# A minibinder on the strands and loops of a lipocalin-like domain

The surface in question belongs to a lipocalin-like domain-containing protein from Burkholderiaceae. It takes in several strands of mixed polar and nonpolar character, a loop bearing proline and leucine, and a region with two tryptophans. A 92-residue minibinder covers it, mainly with helices 1 and 3 and the loop that follows helix 1.

Target sequence: MQAIGQERRNCTGPQPGTWALQSNTTEDLATGEKAELFGAHPSGYISYGPDCRMSAILIKEGRKPPNSFIPTDAERVDLYNGLVAYAGTYTIEGDKVSHHIDASWNQSWTGTTQVRQFRIEGKTLYIKTLPAKNPLTGKVSSSVLILVKVE

Starting binder sequence: QPVEDMTAKEAEKELIKLVDMGVNPQYQIFDFDLFERIAERMIEDPGYLGKVAKYLEAMVEYAKENMEEYEYERMKKIRDKLMKKIKEKKGQ

The two are predicted to dock like this:
């Protein structure tokens, strides 16, 4: 028995648009305490298309151009650490969006699926990573992105 | 701020933030050389020796479960190198 004509598009939802990053904070899930790993004023965009494709470029506050045409090794590390950039397709299930990545600044992400929880209120998009535990402190946290629709 | 200019308390704060970047699904970026340099700065303060030893073991266990084999081996080398320095400082 074979399902014929079954669609694999599962991206119907409120995501389509271009969303400008307003904040990127890590939140302690037990206390609500927040930290700003990308600074107080990060920048960038997440774009979701009606064609089930998405892209994200997130930039740390204060990310500096190199001092010369050819960056030093230290500058390359800082530039790499101050960037999140990837693209792929997306699917939606309930309050979760899955990013199926086929191009990434972090090559370890290419070919993987990154799951996020989301909520949209008017023109504001909240994206929350799944919980992660810091092995040094035992604190469980997630990153919360707040974005505003610009298109 | 350069690592050499940090107090041990400032260095610990930066170490925790660096590890948050590495475990956070939003980033998953881990700078092993920076981790080693910050941990070395903390070892300059005798009051931090036990804490750094604890942190090194926690990172080795994390790397075993969550990183590629070569990254796990790299973390073990960092732990072994810095534990030797810690033992030398405790033996003084």

All structures and outcomes here are computed predictions, and none has been tested by experiment. Every substitution is in the binder, and each variant is made from and compared with the running best, initially the starting design.

## Helix 1 against the target's proline-leucine loop

Checked in silico, I16F with V23S looks like a downgrade. Binder F16 keeps the backbone hydrogen bond to target N134 and adds packing against L136, while binder S23 trades contact with target P135 for hydrogen bonds to T26 and S141. The binder shifts, however, and its D20 loses a hydrogen bond to target N134. The new contacts apparently fail to repay the rearrangement, though neither substitution can be singled out.

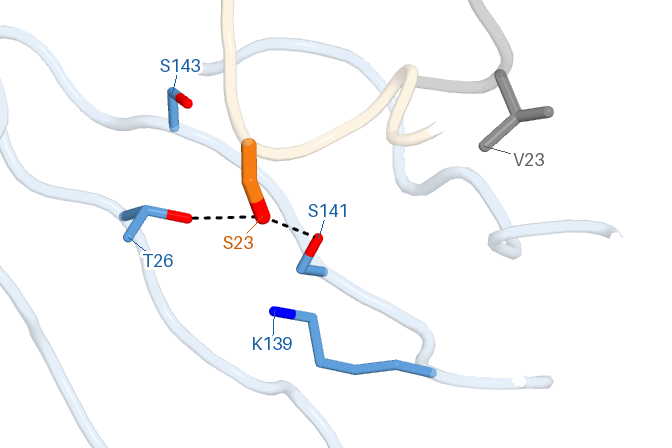
V23S near target T26, S141 and S143, with the old binder laid onto the new pose, the old side chain gray, the new one orange and target residues blue. Dashes in these pictures mark polar contacts in a single prediction; some don't hold up in repeat predictions, and the text doesn't count them.

As a result of L15P and V19A, predicted affinity falls sharply. In the running best, both binder residues rest on target L136, and V19 also meets target N134 and P135. The variant cannot be placed reliably. Proline may disrupt helix 1, and alanine offers less nonpolar surface than valine.

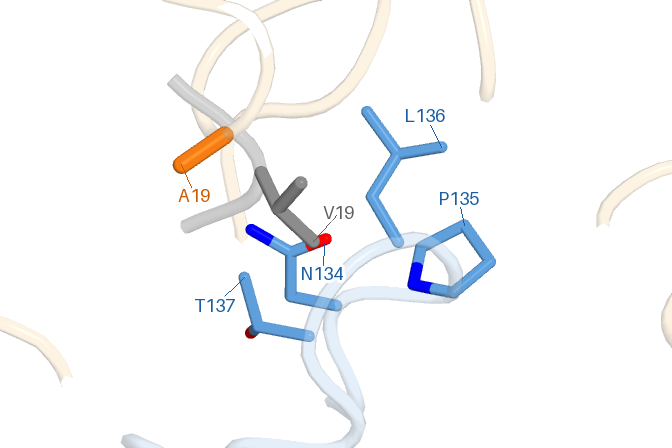
V19A beside target N134, P135, L136 and T137.

The binder with D20Q and Y62H is expected to bind less avidly than the running best. Its Q20 still hydrogen-bonds to target N134 and also reaches S141, and its H62 stays on target P135 as the tyrosine does. Nearby packing is reshuffled, and binder Y27 loses its hydrogen bond to target N24. These mixed changes point to no single cause.

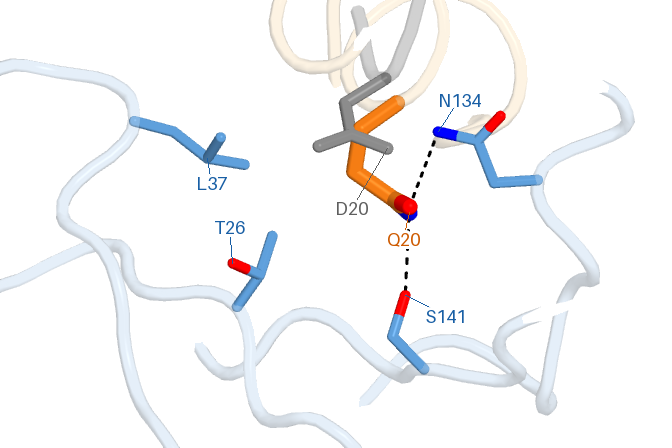
D20Q among target T26, L37, N134 and S141.

## The binder's loop and neighboring helices

Y27R with I29E weakens predicted affinity. Binder Y27 lies against target L37, F38 and V84 and hydrogen-bonds to target N24, while binder I29 lies against target Y80, N81 and W105. Both charged replacements only graze the surface, which suggests that these largely nonpolar patches suit uncharged side chains.

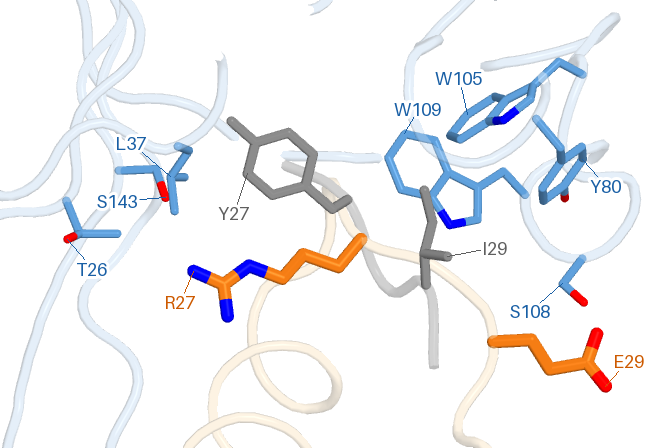
Y27R and I29E with target T26, L37, Y80, W105, S108 and W109.

Q26I, assessed in silico, looks like an upgrade. The glutamine packs only against target L145, whereas isoleucine also reaches target R116 and T129. A branched hydrocarbon probably fits this strand surface better than a polar amide. Alongside, binder Q28 switches its hydrogen bond from target W109 to Q114. This variant becomes the running best.

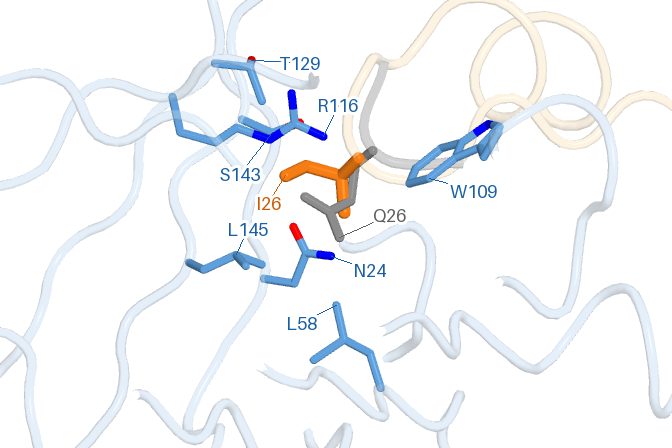
Q26I among target W109, R116, T129, S143 and L145.

With F32H and E71Q, modelled affinity increases, and both are carried forward. Binder position 32, in helix 2, has no lasting target contact before or after. In helix 4, Q71 brushes target S108, where the glutamate has no stable partner. Binder P25 gains packing against target A132, but the contacts do little to explain the improvement or divide the credit.

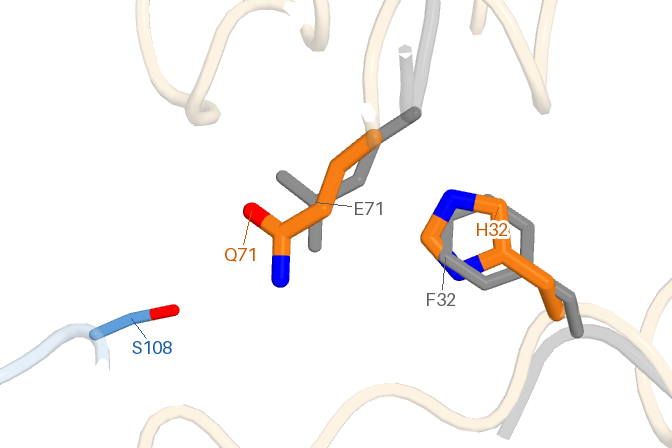
E71Q and F32H, with target S108.

The binder carrying D20R and I29Q is predicted to bind less tightly than the running best. Its Q29 keeps the isoleucine's contacts with target N81 and W105 and adds a hydrogen bond to the backbone of target L83. Its R20, however, loses the aspartate's hydrogen bond to target N134, a loss that may outweigh the gain.

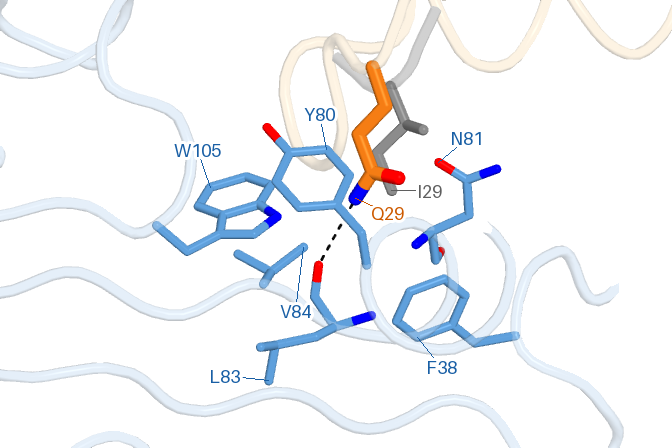
I29Q among target Y80, N81, L83 and W105.

Together, E12D and Y70L greatly weaken computed affinity. Binder position 12 has no persistent target contact in either form, and L70 gives up the tyrosine's glancing contact with target S108. The pose moves, parting binder M21 from target L37 and binder Q28 from target Q114. An indirect effect through the binder's fold is plausible.

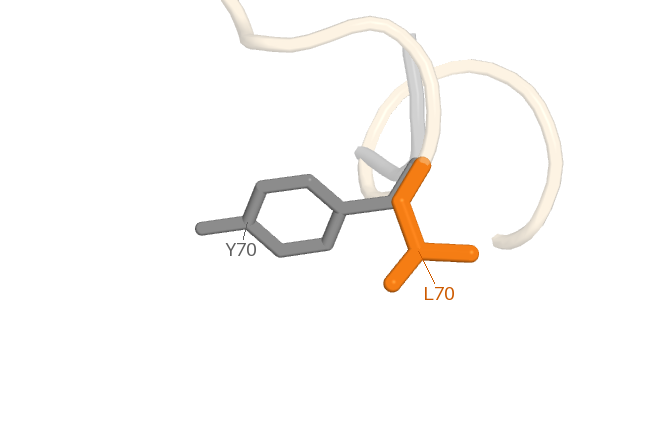
Y70L, with the old binder laid onto the new pose and no target residue close enough to draw.

## Along helix 1 and into the loop

Tried alone in silico, D20R looks like a step down. The aspartate's hydrogen bond to target N134 again gives way to a faint contact, and binder V19 also loses its packing there. A short hydrogen-bond acceptor seems to suit that amide better than a long cation does. D20R could therefore account for the earlier decline with I29Q.

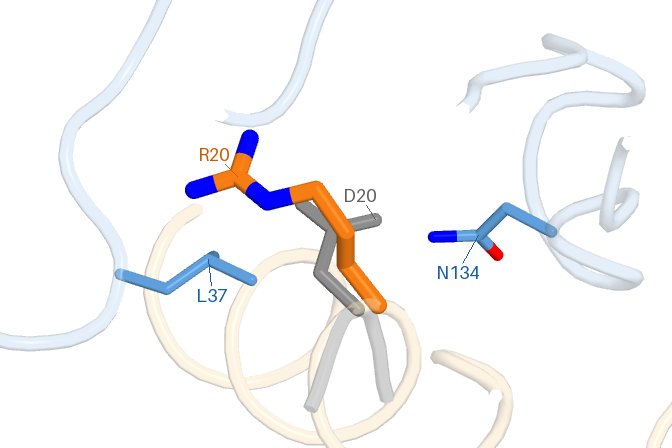
D20R beside target L37 and N134.

As a result of E12D alone, predicted affinity decreases. Neither side chain holds a contact with the target, and the only change, an added hydrogen bond from binder Q28 to target W109, does not explain the result. Aspartate's lower helix propensity may unsettle helix 1. The larger drop with Y70L suggests that the leucine adds a cost in that pair.

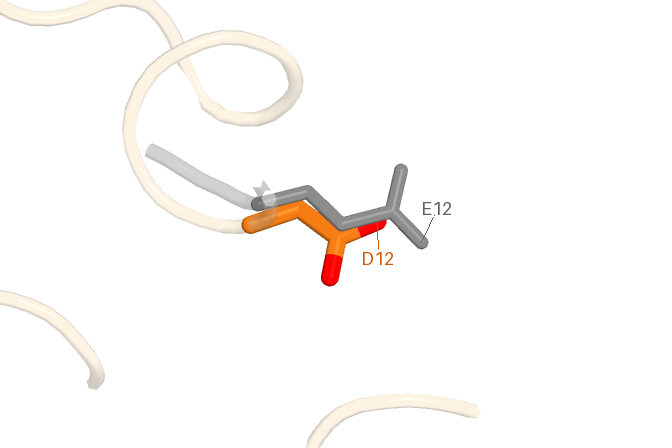
E12D, with no target residue close enough to draw.

The binder with V19M and I26Y is expected to bind far less avidly than the running best. Its M19 keeps the valine's partners. Its Y26 extends beyond target T129 and L145 to R116, I127 and S143, and hydrogen-bonds to the I127 backbone. Yet hydrogen bonds from binder N24 to target T26 and from binder Q28 to target Q114 disappear. Either larger side chain may displace its neighbors, so added contact need not mean a better fit.

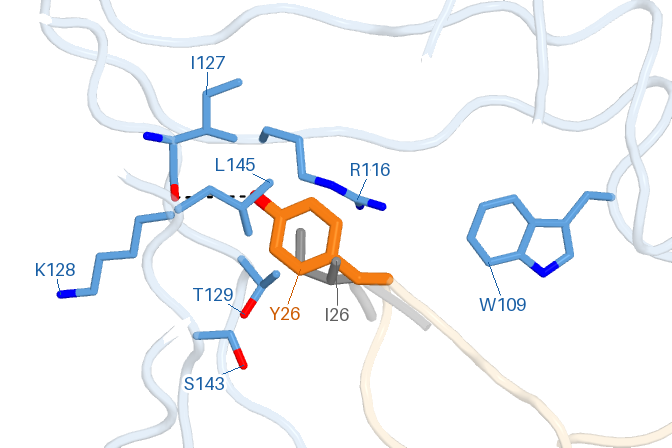
I26Y among target R116, I127, T129, S143 and L145.

V23F markedly weakens modelled affinity. The valine skims target A132 through P135, whereas phenylalanine settles on P135, and binder M21 loses contact with target L37. The ring may be too bulky for this end of helix 1, although such modest contact changes hardly explain so large an effect.

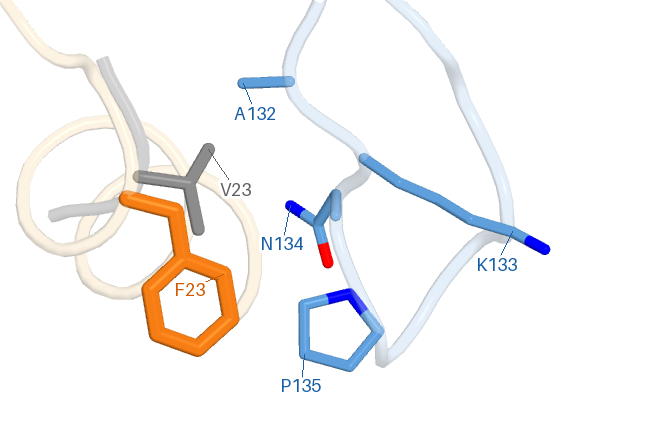
V23F beside target A132, K133, N134 and P135.

## Across the target's strands and their flanks

In silico, Q28M with M59Q looks like a major downgrade. In the running best, binder Q28 lies against target W109 and hydrogen-bonds to Q114, while binder M59 covers target L136. The variant has no dependable binding pose. One substitution removes a polar group and the other puts one at a nonpolar contact, so either could be responsible.

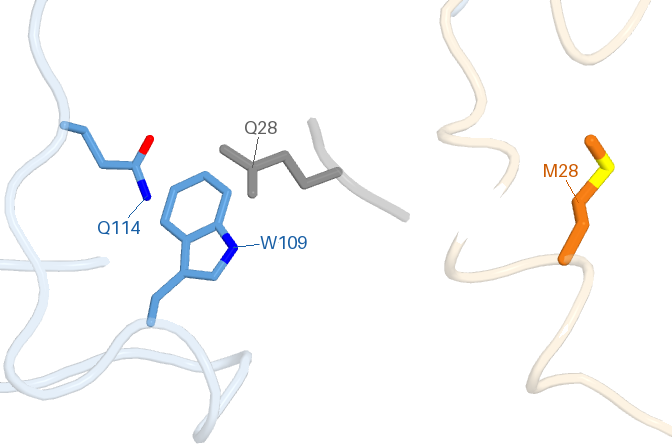
Q28M near target W109 and Q114, with the variant laid onto the earlier design's pose.

With Q28M alone, predicted affinity drops steeply, and again no trustworthy pose emerges. This substitution thus suffices for the loss, leaving the effect of M59Q unknown. Methionine is similar to glutamine in size but lacks its amide, which suggests that hydrogen bonding near target W109 and Q114 matters.

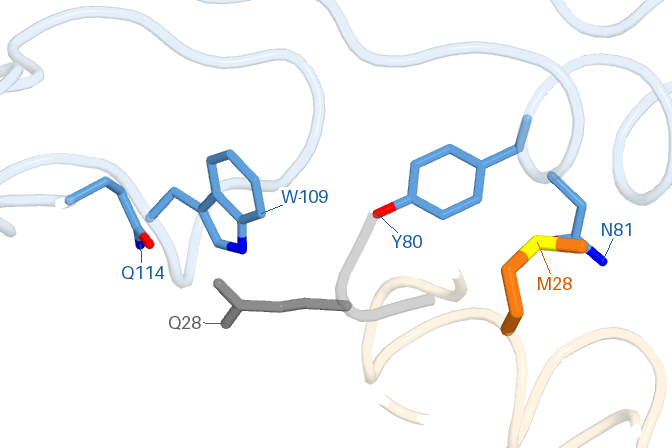
Q28M with target Y80, N81, W109 and Q114, the variant overlaid on the earlier design's pose.

The binder bearing I16S and V23H is predicted to bind much more weakly than the running best, and its placement is uncertain. Serine removes the hydrocarbon that binder I16 sets against target T137, and histidine puts a ring where valine only skirts target A132 through P135. The result echoes V23F, but the two effects are not separated.

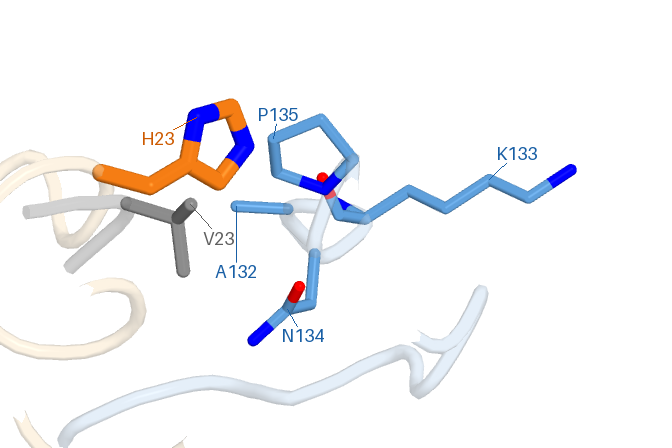
V23H beside target A132, K133, N134 and P135.

I26L leaves predicted affinity about as it is, so the running best keeps isoleucine. Leucine preserves the packing against target T129 and L145 and adds S143, suggesting that either aliphatic shape fits. Binder Q28 moves its hydrogen bond from target Q114 back to W109, so the Q114 bond in particular seems dispensable.

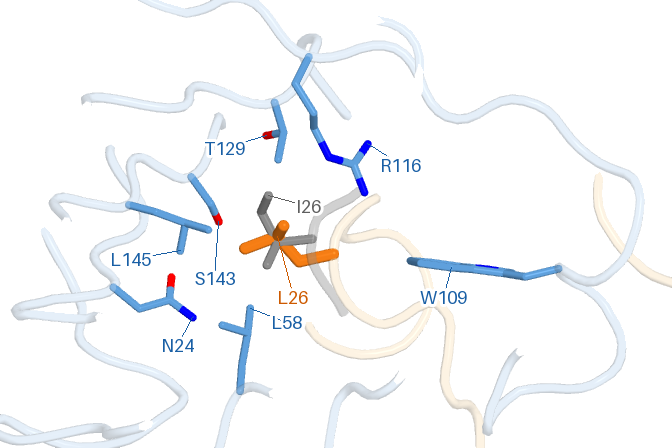
I26L among target W109, R116, T129, S143 and L145.

Evaluated in silico, N24L with Y55F looks like a downgrade. Binder N24 hydrogen-bonds to target T26 and S143, whereas leucine merely rests against T26. Binder F55 keeps the tyrosine's contact with target L136, though binder L15 loses its own. The missing hydrogen bonds are a plausible cause, but Y55F may contribute.

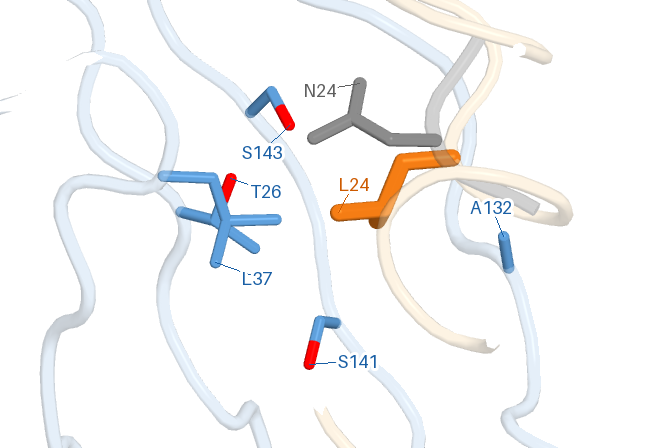
N24L among target T26, L37, S141 and S143.

## The interface as a whole

The best design overall carries Q26I, F32H and E71Q, and is predicted to bind far better than the starting design, with a confidently modelled interface.

Final binder sequence: QPVEDMTAKEAEKELIKLVDMGVNPIYQIFDHDLFERIAERMIEDPGYLGKVAKYLEAMVEYAKENMEEYQYERMKKIRDKLMKKIKEKKGQ

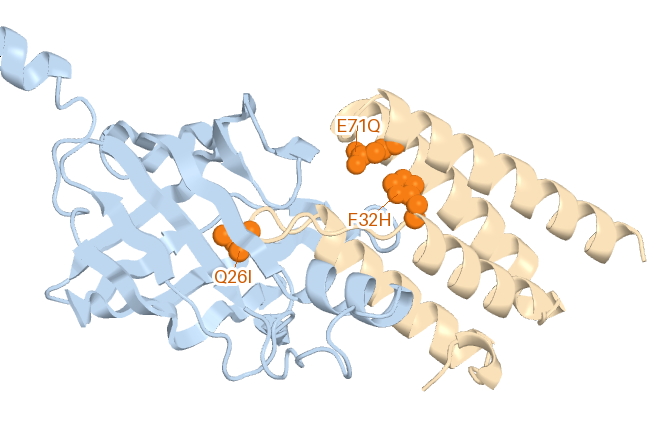
The final complex, with the target pale blue, the binder pale orange and side chains that differ from the start as orange spheres.

The predictions favor a binder loop that matches each patch of the target in polarity. Binder position 26 does best with isoleucine or leucine against target T129 and L145, and position 28 with glutamine near target W109 and Q114. Paired substitutions suggest, less firmly, keeping a hydrogen-bonding asparagine at binder position 24, tyrosine at 27 and an uncharged residue such as isoleucine at 29.

Around target N134 through T137, the favored design presents largely nonpolar side chains: L15, I16 and V19 from helix 1, and Y55, A58, M59 and Y62 from helix 3. It also keeps aspartate at 20 to bond with target N134 and a compact valine at 23. Away from the main contacts, the predictions prefer binder E12 and the pairing of H32 with Q71, and probably Y70 as well.

They disfavor a bulky ring at binder position 23, arginine at 20, methionine at 28, charges introduced together at 27 and 29, and residues likely to destabilize helix 1. On this surface, additional contacts appear to be worth less than side chains of suitable size and polarity.